Reading a nanobody interface on a DUF4440 protein

A glycine, the one residue with no side chain, sits in a surface loop of the target, a DUF4440 domain-containing protein from Chloroflexota. That loop, with neighboring helices and loops, forms the site considered here. The binder is a 114-residue nanobody.

Target sequence, possibly one domain of the protein: MSEANKAVIHRWVKAINEGNADINEELFTPETDFHVPRGTASGREGRREWFLNRLTAFPDIHATIEEQIAAGNKVVSRITFRGTHNGPLGTISPTGKSVEWTIITIDQIENGRILERFGLPDRMNLYRQLGVVTDPTYR

Starting nanobody: QVQLVETGGGLVQPGGSLRLSCTASGFEPKTVLMTWYRQAPGKQRELVAVIDRSERNGNYTDSVRGRFTISRDNTKNMVYLQMNSLKPEDTAVYYCNVKSMASWGQGTQVTVSS

Here is the predicted structure of the unmutated complex.
Amino acid sequence: MSEANKAVIHRWVKAINEGNADINEELFTPETDFHVPRGTASGREGRREWFLNRLTAFPDIHATIEEQIAAGNKVVSRITFRGTHNGPLGTISPTGKSVEWTIITIDQIENGRILERFGLPDRMNLYRQLGVVTDPTYR
Amino acid sequence: QVQLVETGGGLVQPGGSLRLSCTASGFEPKTVLMTWYRQAPGKQRELVAVIDRSERNGNYTDSVRGRFTISRDNTKNMVYLQMNSLKPEDTAVYYCNVKSMASWGQGTQVTVSS
């Protein structure tokens, strides 16, 4: 049970590393809920759009699962992304910088599919590396 | 051994159109992510467009959105870039590539000039 649920997240990460957006049809449903800092969750289609946007901003993106904790039907994953900012990222024009940032996800999994995800990306660290913000607590 | 061959470049006037083609070989026929890049003289190579294996939707850098259309034909292992309303700023060598960042091909020259 818990190992099978962890494997779902490994398949998602593998698809990121392969640039395979079709994985979103396999792992998410049209009704999957996404809870991320201010962004409209829109099930499978919204996850596909996110996937394409990340591959556009970082065509060489690579994800590594650093650790996972599984309990019941939930999996918590700490994932490191690496990439070179060679495409647009929202309103941020390509900077050419190599970046590394972490995301923590909490996924509710049933029958091999992700029904709900809470995601917490370390956006401050990403944007600081891109040179578009400064840490307000840093002097 | 991955091979990428770009064709379809040429000289066009501003406002004109070109269609670039990319033939990909040496890896699985249904490649996952295909990309177009361009490099203008004295500039770094920049991403132009991406398309996933679904053939449905691509994504673009802002300077070409609405003017360029990426498409692919998985039965022929071909990727295309339809370039409309061309501007002098689009002058560059255009390259296709894959997610794995295979070796670059020779590219195809697009020159937009009066």

Residues are numbered sequentially along each chain, without an antibody numbering scheme. The glycine is target G19, flanked by E18 and N20. Nearby, the target offers the charged D22 and R48, a helical stretch bearing L52, L55 and T56, and a loop containing P59 and D60.

Every structure and outcome here is computed, and no affinity has been measured. All substitutions are in the binder. Each variant is built from and compared with the parent, the best design up to that point.

1. Q: How should the variant with V50S and D52K, both in CDR2, rank against the parent in predicted binding? A: Far below it. In the parent, binder V50 rests against target T56, while binder D52 touches target A21 and lies near the similarly charged D22. Lysine might seem a better neighbor for that acid, but the variant cannot be placed reliably on the target. The cost could come from losing valine's nonpolar surface, from lysine's length and charge, or from both.

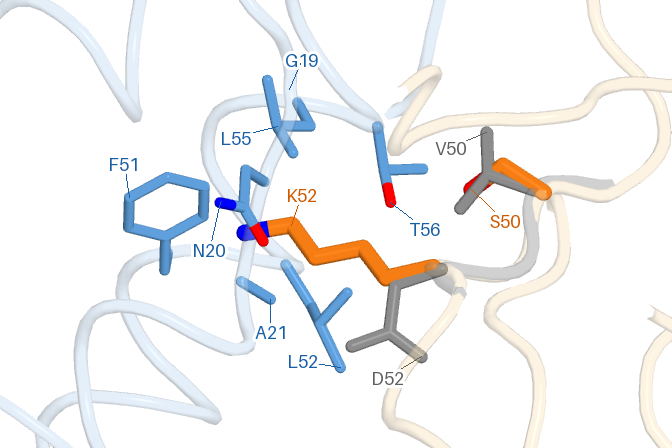
D52K and V50S laid onto the parent's pose near target A21, L55 and T56, with old side chains gray, new ones orange and target residues blue. Throughout, dashed lines are the polar contacts of just the one model drawn; only those that persist from model to model count as bonds in the text.

2. Q: Are S54M and R56D, in CDR2, together predicted to be deleterious to binding? A: Yes, severely. Binder S54 only grazes target D22, and binder R56 sits near another positive charge, target R48. Aspartate could in principle attract R48, yet no dependable binding geometry emerges. It also brings negative charge toward an acidic part of the target, while methionine adds bulk. Their effects cannot be separated.

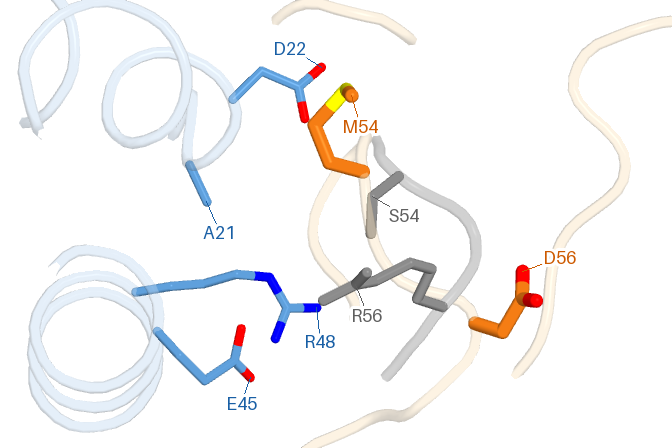
R56D and S54M laid onto the parent's pose near target D22, E45 and R48.

3. Q: Can the variant with L33W in CDR1 and D52E in CDR2 out-bind the parent in the model? A: No, it falls far short. Binder L33 lies against target L55, and binder D52 against target A21. Both replacements keep the general chemistry but are larger, and the variant finds no convincing position on the target. Crowding at either site is a plausible cause.

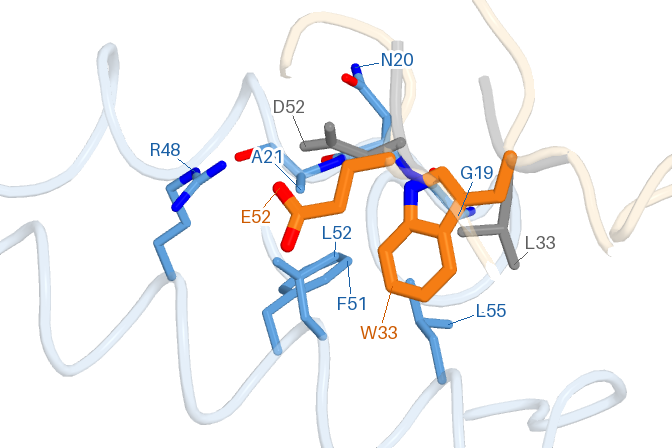
L33W and D52E laid onto the parent's pose near target G19, A21 and L55.

4. Q: Is the predicted effect of V50N, in CDR2, on affinity positive, negative or null? A: Strongly negative. The parent's valine leans on target T56, whereas the asparagine variant has no trustworthy pose. This lone substitution shows that the position matters. Together with the serine variant, it suggests that a polar group is a poor stand-in for valine's nonpolar branches.

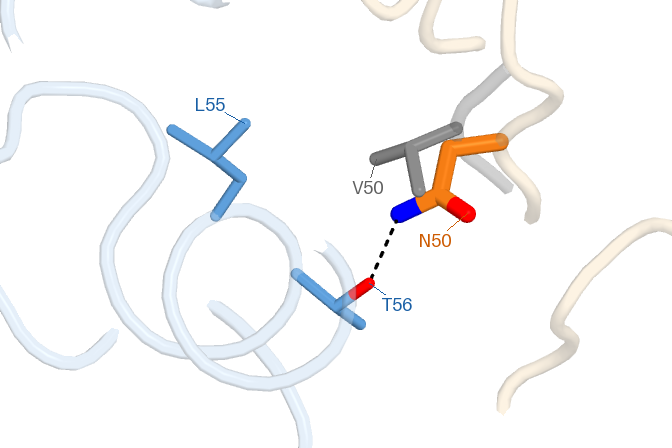
V50N beside target L55 and T56.

5. Q: If the binder carried R56Q in CDR2, would its predicted binding get stronger? A: No, it would weaken sharply. Glutamine removes the apparent repulsion between binder R56 and target R48, but the model can no longer settle on a complex. The parent's contacts do not explain this. A pair of nearby like charges is not necessarily a flaw to repair.

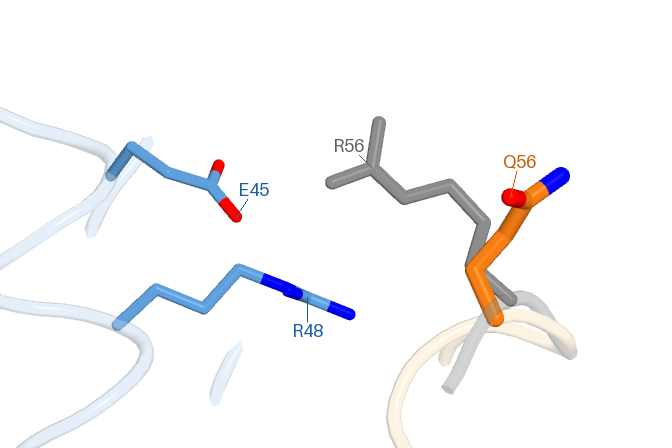
R56Q laid onto the parent's pose near target E45 and R48.

6. Q: Where should the L33A variant, altered in CDR1, rank against the parent in predicted binding? A: Above it. Leucine touches target L55, whereas alanine nestles against target G19 and forms a backbone-to-backbone hydrogen bond with target E18. Binder V50 now reaches target L55 and binder M101 meets target D60, although binder N59 loses its hydrogen bond to target N53. The smaller side chain probably lets the two backbones approach, which a glycine on the target side would allow. L33A is carried forward into the new parent.

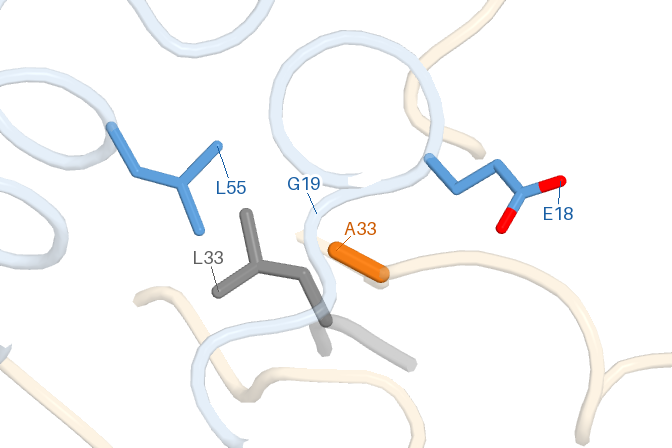
L33A with target E18, G19 and L55.

7. Q: Is K99S, in CDR3, expected to be deleterious to binding? A: Yes, very much so. Binder K99 hydrogen-bonds to the backbone of target I16, N17 and I61, and lies along target N17, E18, G19 and L55. Serine merely brushes target P59 and D60, and binder A33 also loses its hold on target E18 and G19. Lysine's long chain and charged tip suit backbone carbonyls that serine is probably too short to reach.

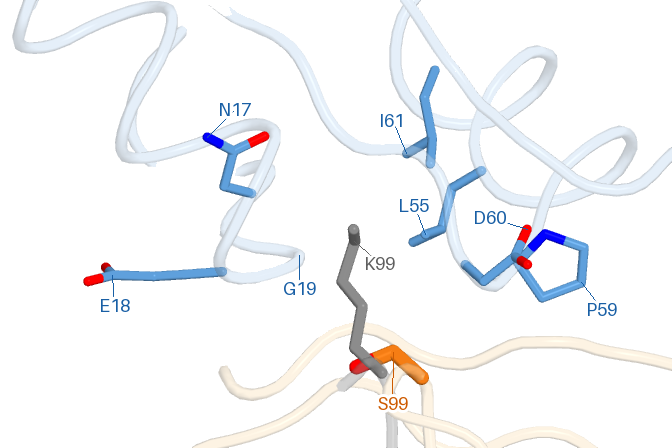
K99S with target N17, E18, G19, L55, P59, D60 and I61.

8. Q: Can the variant with T31I in CDR1 and S54G in CDR2 out-bind the parent in the model? A: Yes, it can. Binder T31 has only a glancing contact with target E18, and isoleucine makes no lasting contact at all. Binder S54 hydrogen-bonds to target D22 in this parent, while glycine just skims it. These contacts do not explain the gain. Glycine may ease the shape of CDR2, but neither substitution can be credited alone. Both are carried forward.

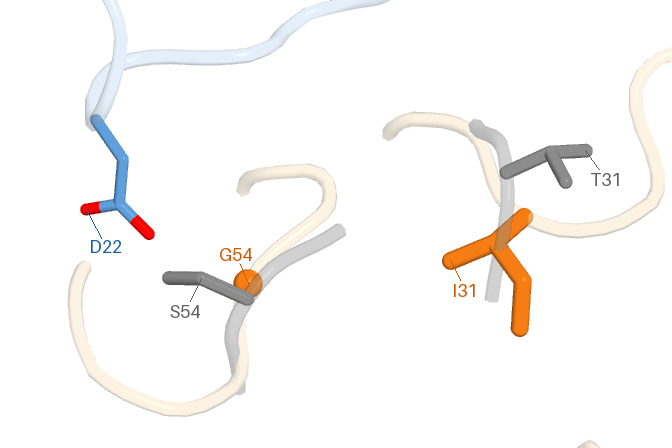
S54G and T31I, with target D22.

9. Q: Do E55T in CDR2 and S100G in CDR3 have a positive, negative or null effect on predicted affinity? A: Negative. Neither binder position keeps a contact with the target, before or after. However, binder M101, next to the new glycine, loses its contact with target D60. An indirect change in loop shape or flexibility could be responsible, though the pair leaves the source uncertain.

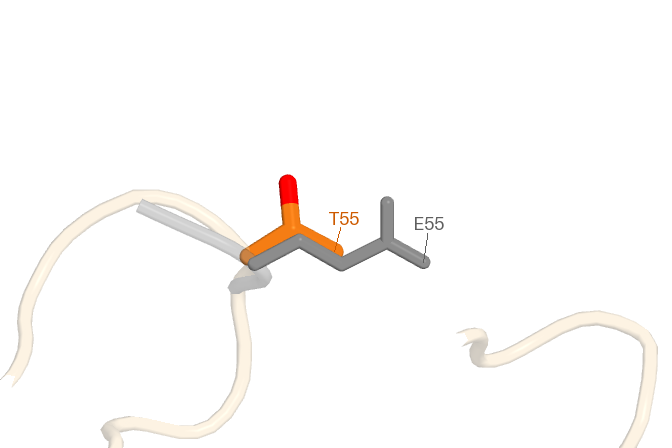
E55T, with no target residue close enough to be drawn.

10. Q: If the binder carried A33M in CDR1 and R56N in CDR2, would its modelled binding strengthen? A: No, it would become much weaker. In this parent, binder A33 keeps its backbone bond to target E18 and fits against target G19 and L55. Binder R56, still near target R48, forms a salt bridge with target D22. The variant yields no reliable complex. Methionine may crowd the close approach, and asparagine cannot form a salt bridge, so either could contribute.

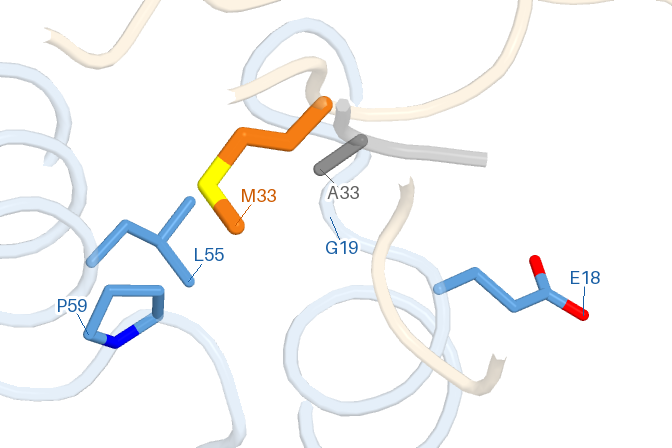
A33M with target E18, G19, L55 and P59.

11. Q: How should the variant with A33R and T35E, both in CDR1, rank against the parent in predicted binding? A: Well below it, by a large margin. Binder A33 sits snugly by target G19 and L55, and binder T35 rests on target P59. With both replaced, the nanobody's placement becomes uncertain. Long, charged side chains probably fit badly against this largely nonpolar surface, though their separate costs are unknown.

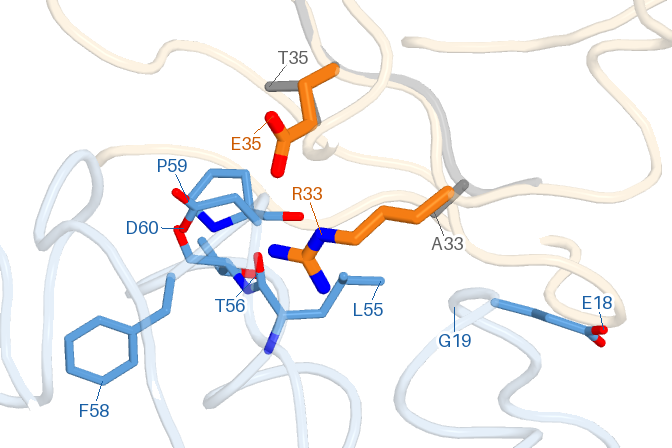
A33R and T35E laid onto the parent's pose near target E18, G19, L55 and P59.

12. Q: Are D52L and N57D, in CDR2, predicted to be deleterious to binding? A: Yes, heavily. Leucine keeps contact with target A21 and adds target F51, L52 and L55, but gives up binder D52's hydrogen bond to the A21 backbone. Binder N57 hydrogen-bonds to target D22 and R48 and touches target L52, whereas aspartate holds none of these. Binder E55 gains a salt bridge with target R48, and binder N59 reaches target L52. Meanwhile, binder A33 and V50 lose target L55, and binder T35 loses target P59. The new contacts apparently cannot make up for the lost hydrogen bonds and disturbed fit.

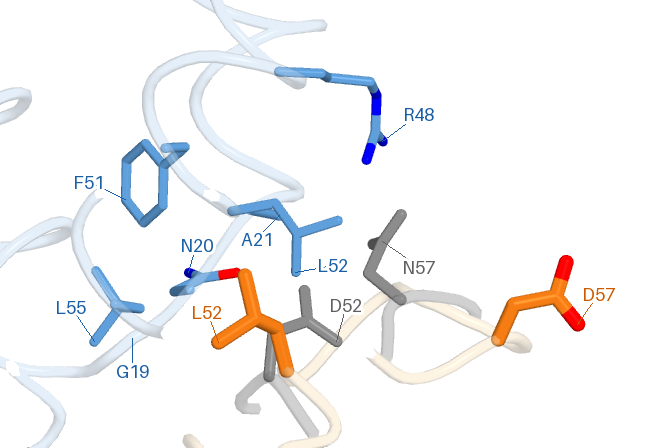
D52L and N57D with target A21, R48, F51, L52 and L55.

13. Q: Is the R53G variant, altered in CDR2, expected to out-bind the parent? A: No, it falls short. Binder R53 makes a backbone-to-backbone hydrogen bond with target G19 and lies against target N20. Glycine keeps only a faint contact with G19. Binder L47 also loses target T56, and binder M101 loses target D60. A backbone bond can depend on a side chain, perhaps because that side chain steadies the loop.

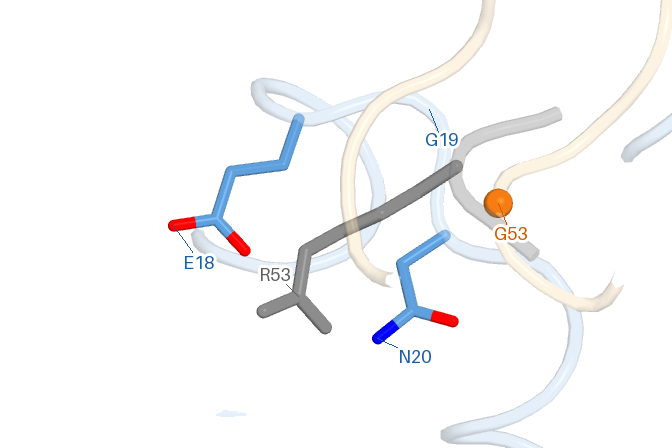
R53G with target E18, G19 and N20.

14. Q: Is the combined effect of P29F and A33M, in CDR1, on predicted affinity positive, negative or null? A: Markedly negative. Binder P29 touches target E18, while phenylalanine finds no steady partner. Methionine contacts target G19, L55 and P59 but lacks alanine's backbone bond to E18. Binder T35, L47 and V50 lose target P59, T56 and L55, respectively. This fits the idea that bulk at position 33 holds the surfaces apart, although removing the proline may also matter.

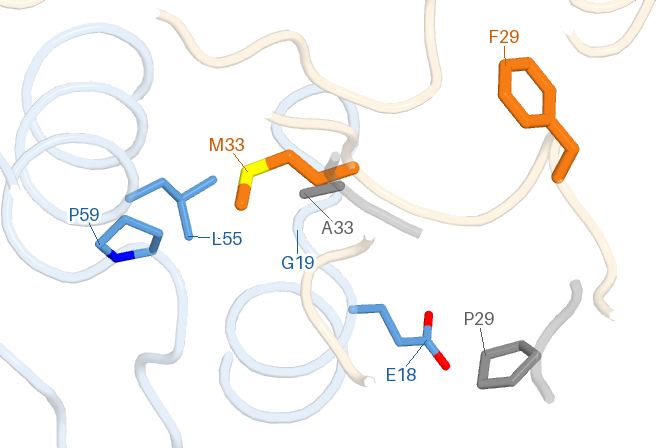
A33M and P29F with target E18, G19, L55 and P59.

15. Q: If the binder carried V32R in CDR1, would its predicted binding get stronger? A: No, it would weaken greatly. Arginine might be expected to pair with target E18, but like valine it only grazes that residue. Elsewhere, binder T35 loses target P59, binder L47 loses target G87, and binder K99 loses its bond to the backbone of target I16. The larger residue may shift the nanobody's seating without gaining a salt bridge.

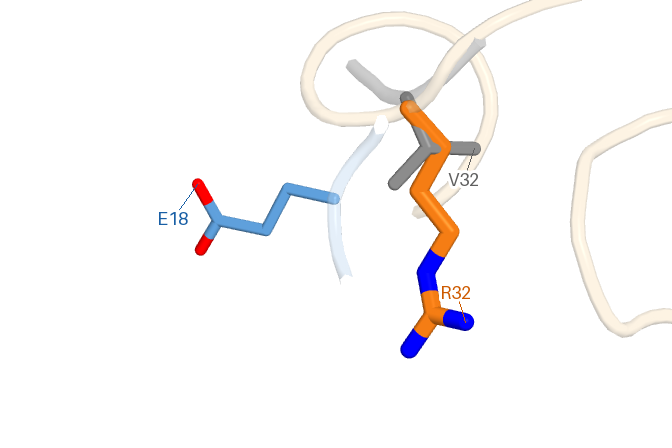
V32R beside target E18.

The best design overall is variant 8, which carries T31I, L33A and S54G. It is predicted to bind far better than the starting nanobody, and its modelled interface is moderately confident.

Final sequence: QVQLVETGGGLVQPGGSLRLSCTASGFEPKIVAMTWYRQAPGKQRELVAVIDRGERNGNYTDSVRGRFTISRDNTKNMVYLQMNSLKPEDTAVYYCNVKSMASWGQGTQVTVSS

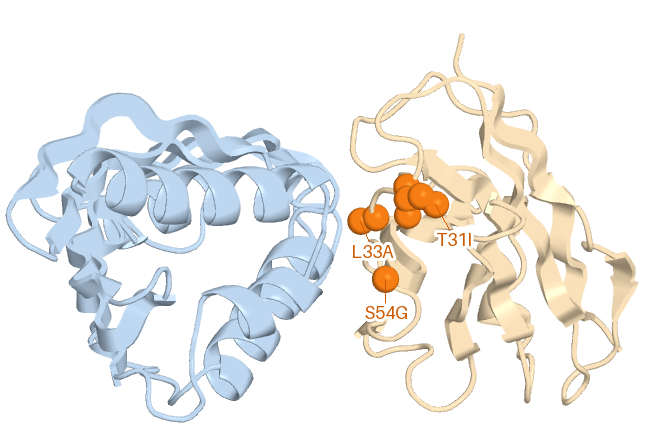
The whole final complex, with the target pale blue, the binder pale orange and the side chains that differ from the start as orange spheres.

The predictions favor a binder that meets the backbone around target G19 closely. That calls for a small residue at binder position 33, with alanine the best tried, and a long, positive lysine at 99 to reach the backbone of target I16 and I61. Binder R53 is preferred over glycine beside target G19 and N20. Against target L55, T56 and P59, the favored design uses the nonpolar V50, supported by L47 and T35.

Around target A21, D22 and R48, the predictions favor keeping the binder's polar set of D52, R56 and N57, although only R56 is tested alone. Binder I31 and G54 are favored as a pair, for reasons the contacts leave open. The changes to avoid are bulk at binder position 33, polar replacements at 50, shortening K99, arginine at 32, and charge changes chosen only because a charged target residue is nearby.